# Varying an antibody against a bacterial DUF1918 protein

The target, a bacterial DUF1918 domain-containing protein: MSMQRIRDYYGVPAKRGMRVTVDGKPGVITGTTRGPMHLRVRFDHAPKHTIPAHPTWEVEYNNPETETTP

The starting antibody Fv: VH: EVQLVESGGGLVQPGGSLRLSCAASGFTISSYHMHWVRQAPGKGLEWVAEFSRNGGATYYADSVKGRFTISADTSKNTAYLQMNSLRAEDTAVYYCARLGDKPPGPLGSNGFDYWGQGTLVTVSS VL: DIQMTQSPSSLSASVGDRVTITCRASQSDFYLVAWYQQKPGKAPKLLIYSNDNLQSGVPSRFSGSRSGTDFTLTISSLQPEDFATYYCQQEDDGLWTFGQGTKVEIK

The site includes the target's helical Arg5 and Asp8 to Tyr10, its Thr33 to His38 loop, and the region around Trp57. Initially, heavy-chain CDR-H2 meets target Tyr9, CDR-H3 reaches Trp57, and the light chain covers the loop. Numbering is sequential along each chain.

Nothing here has been made or tested: structures and binding effects are all predictions. Each variant is compared with the parent, the best design so far.

## Variant 1

Q: Does heavy-chain Ser52Glu lose or gain predicted affinity?

A: It loses affinity. Ser52, in CDR-H2, only grazes target Asp8 and Tyr9, and the variant has no reliable pose. A longer side chain may not fit here.

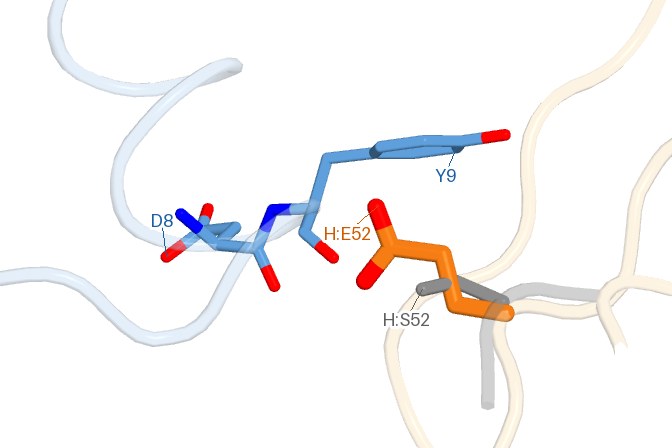
Heavy-chain Ser52Glu, overlaid on the parent's pose, near target Asp8 and Tyr9 (old side chain gray, new orange, target blue). The close-ups each come from a single predicted structure, whose polar contacts are dashed; some don't hold up in repeat predictions, and the text doesn't count them.

## Variant 2

Q: Is the target predicted to be bound less tightly after heavy-chain Ser52Phe?

A: Yes, less tightly. The pose is again uncertain. Phenylalanine is uncharged, so size seems the likelier shared problem.

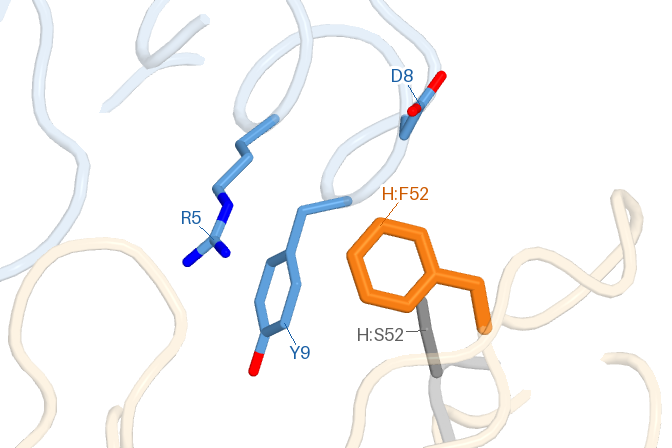
Heavy-chain Ser52Phe near target Arg5, Asp8 and Tyr9.

## Variant 3

Q: Up, down or flat: how do heavy-chain Pro104Arg and Pro106Met affect predicted binding?

A: Up, and this becomes the parent. In CDR-H3, Pro106 rests only on target Trp57, whereas Met106 also reaches Val22, Phe43 and Ala53 and forms a backbone hydrogen bond with His54. Flexible methionine plausibly suits this hydrophobic patch. Arg104 makes no lasting contact, though neither change is tried alone.

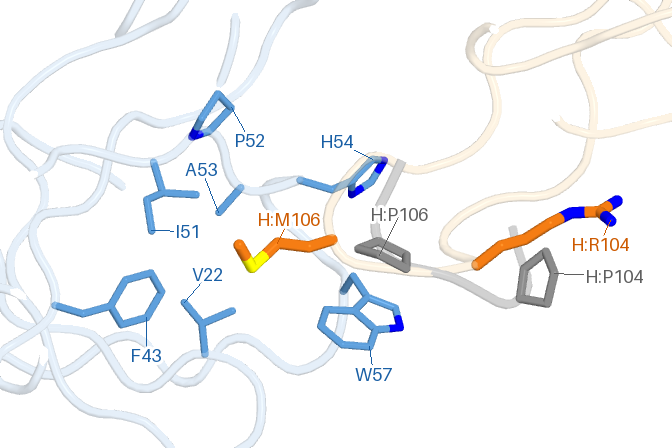
Heavy-chain Pro106Met and Pro104Arg with target Val22, Phe43, Ala53, His54 and Trp57.

## Variant 4

Q: Is the heavy-chain Ser52Asn variant a stronger predicted binder than the parent?

A: No, weaker. Even this modest polar enlargement beside target Tyr9 leaves no dependable pose, again suggesting limited room.

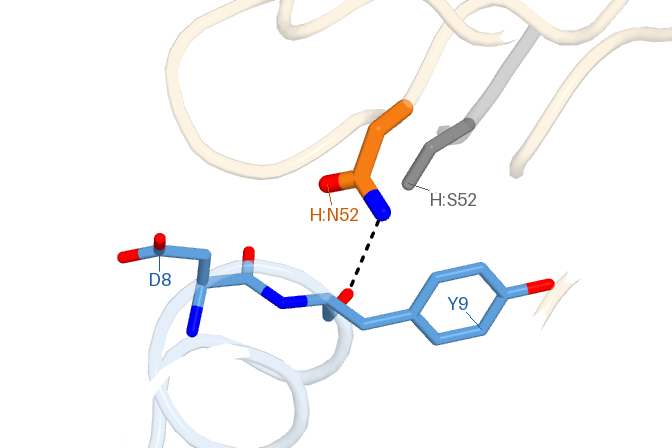
Heavy-chain Ser52Asn near target Asp8 and Tyr9.

## Variant 5

Q: Does heavy-chain Gly105Ser lose or gain predicted affinity?

A: It gains affinity and is kept. Both residues merely brush target His54 and Trp57, so contacts do not explain the gain. Serine may restrain CDR-H3.

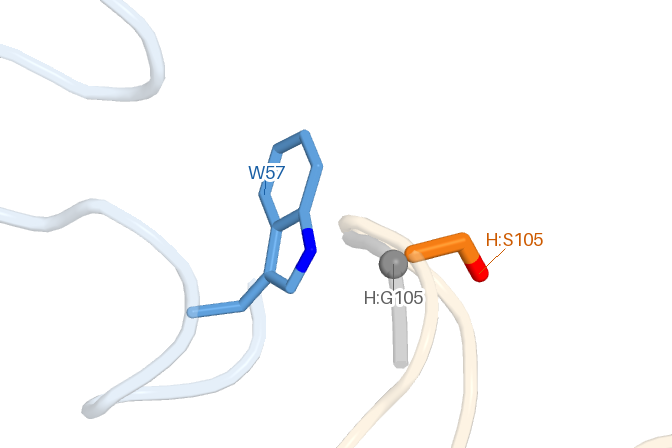
Heavy-chain Gly105Ser near target Trp57.

## Variant 6

Q: Is the target predicted to be bound less tightly after heavy-chain Pro103Lys and light-chain Gln27Arg?

A: Yes, less tightly. Lys103 keeps contact with target Trp57, adding a backbone hydrogen bond, but trades His54 for Thr56. Arg27, in CDR-L1, brings positive charge near target Arg34. Repulsion or the loss of proline's rigidity could be responsible.

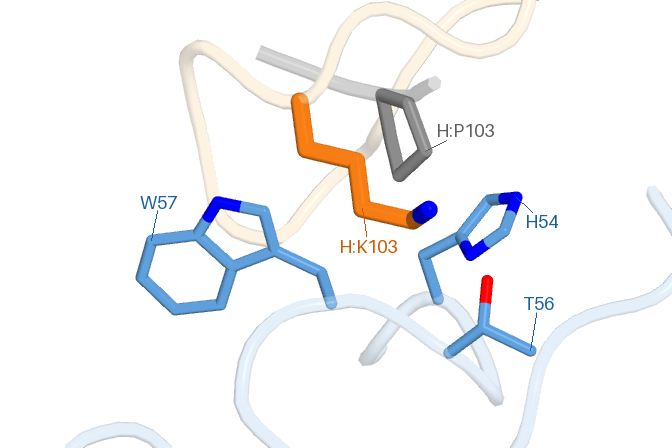
Heavy-chain Pro103Lys with target His54, Thr56 and Trp57.

## Variant 7

Q: Up, down or flat: how do heavy-chain His33Ser and Asn54Asp affect predicted binding?

A: Sharply down, with no reliable pose. In the parent, His33 of CDR-H1 lies against target Tyr9, and Asn54 of CDR-H2 hydrogen-bonds to the Tyr9 and Tyr10 backbone. Serine offers less surface, and aspartate may sit poorly beside backbone oxygens.

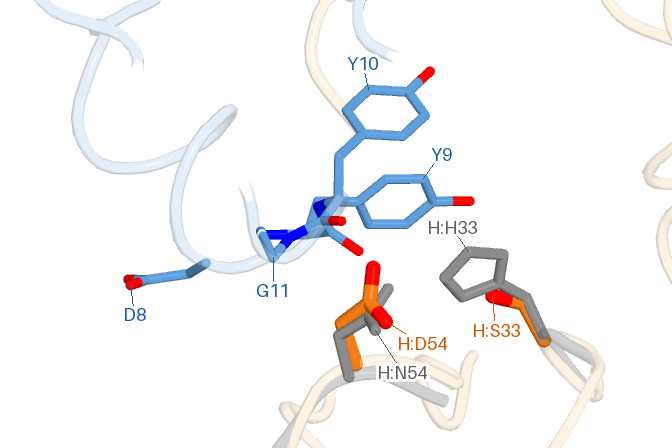
Heavy-chain Asn54Asp and His33Ser, overlaid on the parent's pose, with target Asp8 to Gly11.

## Variant 8

Q: Do heavy-chain Pro103Asp and Met106Leu with light-chain Tyr31Asp make a stronger predicted binder?

A: No, much weaker, and the pose is uncertain. The parent's Pro103 and Met106 cover the target's Trp57 patch, and its Tyr31 lies on target Pro36 and Pro52. Charges may be unwelcome on these nonpolar surfaces, or branched leucine may fit badly.

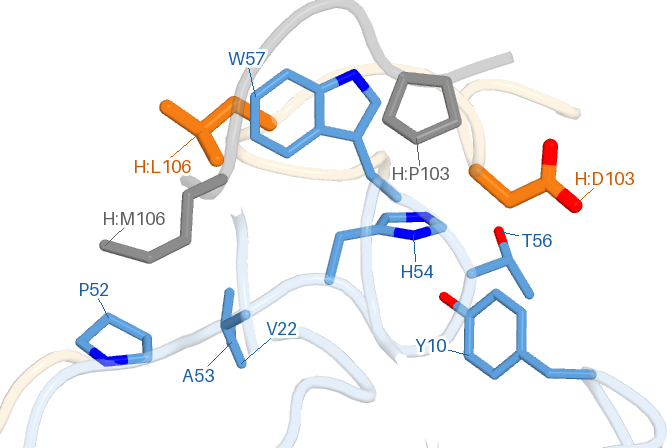
Heavy-chain Met106Leu and Pro103Asp with target Val22, Ala53, His54 and Trp57.

## Variant 9

Q: Does heavy-chain Ala57Val with Tyr59His lose or gain predicted affinity?

A: It gains affinity, and both CDR-H2 changes stay. Val57 reaches target Asp8 and Tyr9, where alanine has no steady contact. His59 keeps Tyr9 and exchanges Arg5 for Met37, while heavy-chain His33 gains a hydrogen bond to Tyr9. Together they may enclose that ring better.

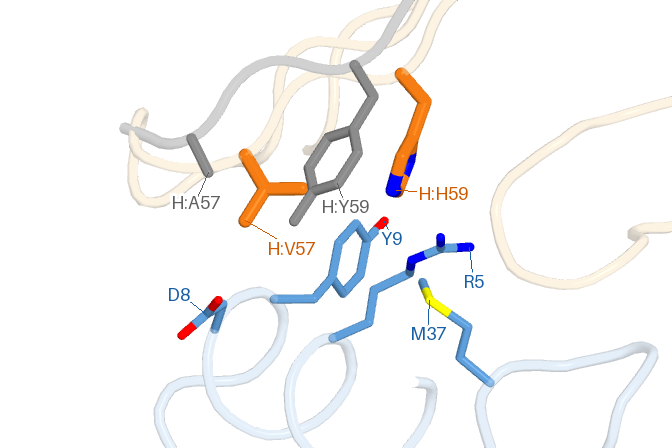
Heavy-chain Tyr59His and Ala57Val with target Arg5, Asp8, Tyr9 and Met37.

## Variant 10

Q: Is the target predicted to be bound less tightly after heavy-chain Arg104Ala and light-chain Asp93Val?

A: Yes, less tightly. Position 104 only skims target Trp57 either way. Asp93, in CDR-L3, forms a salt bridge with target Arg5 and a hydrogen bond with Ser2. Valine gives these up for contact with Tyr9, Pro36 and Met37, probably a poor exchange.

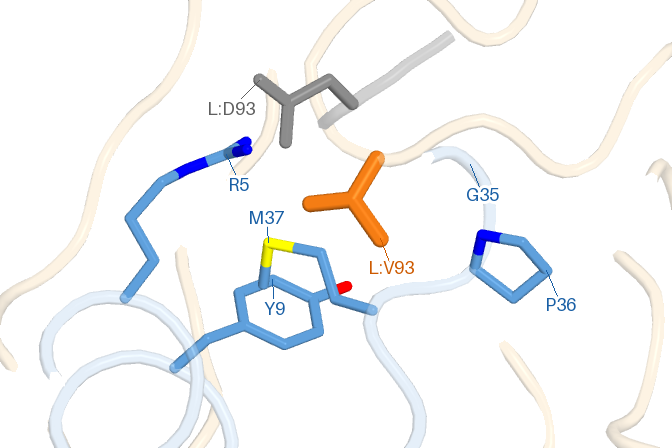
Light-chain Asp93Val with target Arg5, Tyr9 and Gly35 to Met37, the parent overlaid on the new pose.

## Variant 11

Q: Up, down or flat: how does light-chain Asp29Leu affect predicted binding?

A: Sharply down. Leucine still touches target Arg34, but loses aspartate's hydrogen bond to that backbone and its salt bridge to Arg40. This lone CDR-L1 change suggests that the basic patch favors an acidic partner.

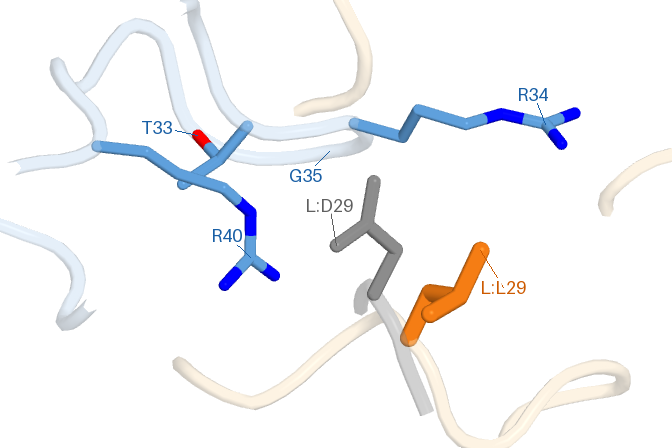
Light-chain Asp29Leu with target Thr33, Arg34, Gly35 and Arg40.

## Variant 12

Q: Does heavy-chain Leu107Phe with light-chain Asp29Val and Asp93Ile make a stronger predicted binder?

A: No, much weaker. Phe107 keeps target Pro52 and adds Ile51 and a backbone hydrogen bond to His38. However, Val29 has no steady contact, and Ile93 lies against target Tyr9, Tyr10 and Met37. Losing the salt bridges to Arg40 and Arg5 probably outweighs the added packing.

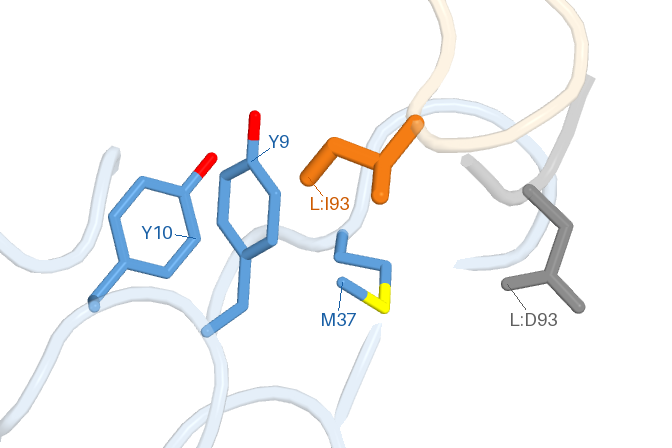
Light-chain Asp93Ile with target Tyr9, Tyr10 and Met37, the parent overlaid on the new pose.

## Variant 13

Q: Do light-chain Phe30Arg, Tyr31Arg and Asp92Ser together lose or gain predicted affinity?

A: They lose a great deal, leaving no trustworthy pose. Arginines replace rings that cover the target's loop, and serine removes a salt bridge to target Arg34. All three changes make the binder more positive, which probably clashes with this basic surface.

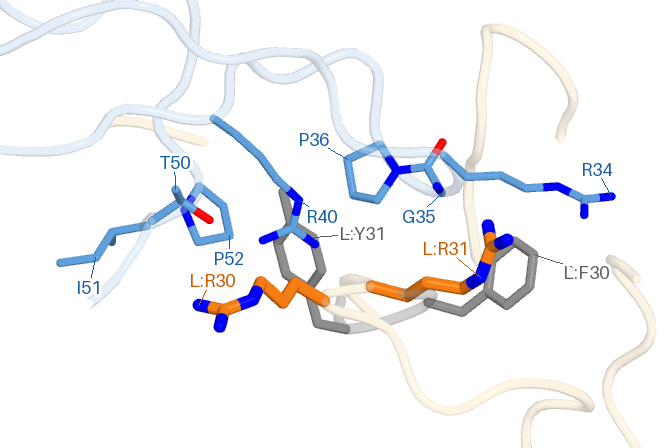
Light-chain Phe30Arg and Tyr31Arg, overlaid on the parent's pose, with target Arg34, Pro36, Arg40 and Pro52.

## Variant 14

Q: Is the target predicted to be bound less tightly after heavy-chain Gly56Ile?

A: No, more tightly, so this becomes the parent. Glycine makes no steady contact, while isoleucine rests against target Asp8, and heavy-chain His59 now meets Arg5. The added bulk likely extends CDR-H2's coverage of the helix.

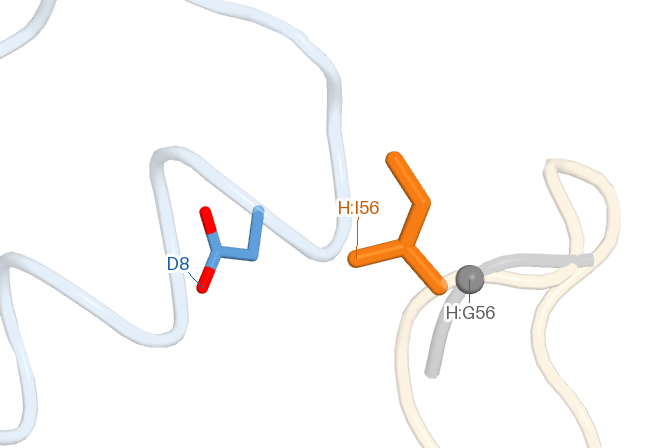
Heavy-chain Gly56Ile beside target Asp8.

## Variant 15

Q: Up, down or flat: how does light-chain Asp92Leu affect predicted binding?

A: Down. Leucine hardly reaches target Arg34 and Gly35, and the salt bridge to Arg34 disappears. Light-chain Asp29 picks up that pairing, apparently without making up the loss.

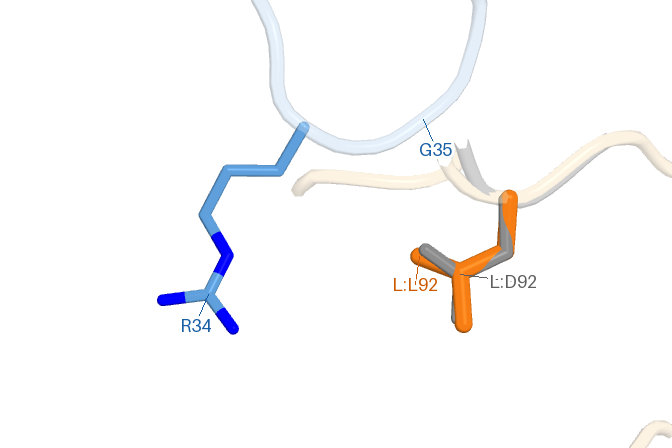
Light-chain Asp92Leu near target Arg34 and Gly35.

## Variant 16

Q: Do heavy-chain Ser105Gly and Leu107Tyr make a stronger predicted binder?

A: No, weaker. Tyr107 sits on target Pro52 as leucine does, finding no new partner, and Gly105 only brushes Trp57. Undoing the earlier favorable serine change may account for the decline.

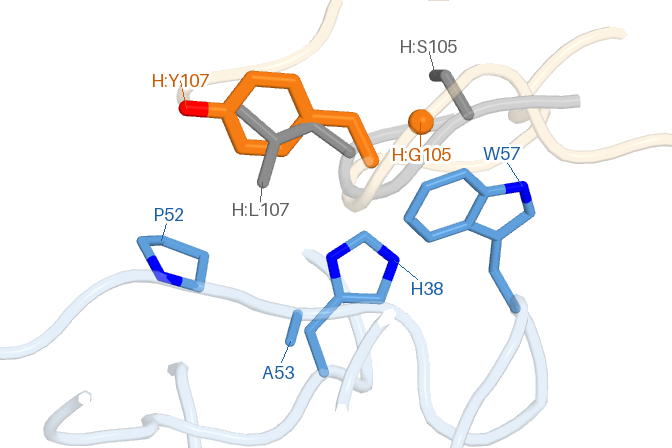
Heavy-chain Leu107Tyr and Ser105Gly with target His38, Pro52, Ala53 and Trp57.

## Variant 17

Q: Do heavy-chain Asn54Leu and Arg104Pro with light-chain Tyr31Thr lose or gain predicted affinity?

A: They gain affinity and are kept. Leu54 loses hydrogen bonds to the target's Asp8 and Tyr9 backbone, and the restored Pro104 only grazes Trp57. Thr31 gives up tyrosine's contacts with target Thr33, Pro36, His38 and Pro52, but light-chain Phe30 takes over that surface. Heavy-chain Arg53 now hydrogen-bonds to the target's Tyr10 backbone, and Met106 reaches Ile51. This rearrangement may explain the gain, but no single change can be credited.

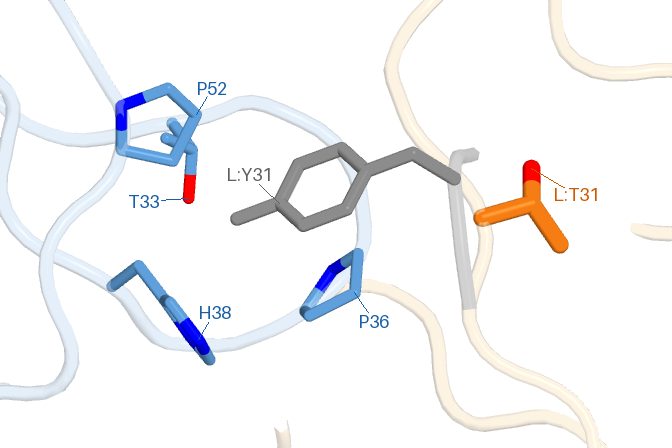
Light-chain Tyr31Thr with target Thr33, Pro36, His38 and Pro52.

## The resulting design

Variant 17 is the best overall, with a confidently modelled interface and far better predicted binding than the start. It carries heavy-chain Asn54Leu, Gly56Ile, Ala57Val, Tyr59His, Gly105Ser and Pro106Met, plus light-chain Tyr31Thr.

Its sequence: VH: EVQLVESGGGLVQPGGSLRLSCAASGFTISSYHMHWVRQAPGKGLEWVAEFSRLGIVTHYADSVKGRFTISADTSKNTAYLQMNSLRAEDTAVYYCARLGDKPPSMLGSNGFDYWGQGTLVTVSS VL: DIQMTQSPSSLSASVGDRVTITCRASQSDFTLVAWYQQKPGKAPKLLIYSNDNLQSGVPSRFSGSRSGTDFTLTISSLQPEDFATYYCQQEDDGLWTFGQGTKVEIK

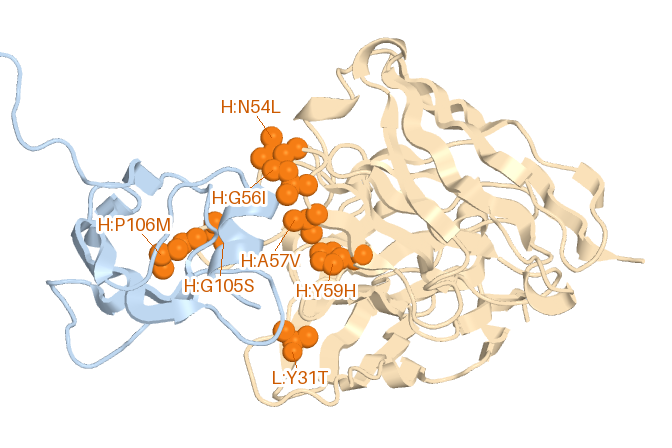
The final complex, target pale blue and binder pale orange, with side chains that differ from the start as orange spheres.

## What the predictions favor

Around target Tyr9, the predictions favor heavy-chain His33, Glu50 and His59 as polar neighbors, a small serine at 52, and branched hydrophobic residues at 56 and 57 against the helix. Asparagine at heavy-chain 54 is replaceable.

At the target's Val22, Phe43 and Trp57 patch, they favor a long, flexible hydrophobic residue at heavy-chain 106, supported by Pro103 and Ser105. Leu107 suffices against target Pro52.

On the target's loop, they favor an aromatic ring over Pro36 and His38, which light-chain Phe30 can supply in place of Tyr31. They also favor aspartates at light-chain 29, 92 and 93. The evidence is cleanest for 29 and 92, each changed alone, although the final model no longer shows the earlier salt bridges.

The predictions argue against enlarging heavy-chain Ser52, making those aspartates hydrophobic, or adding positive charge near target Arg34 and Arg40.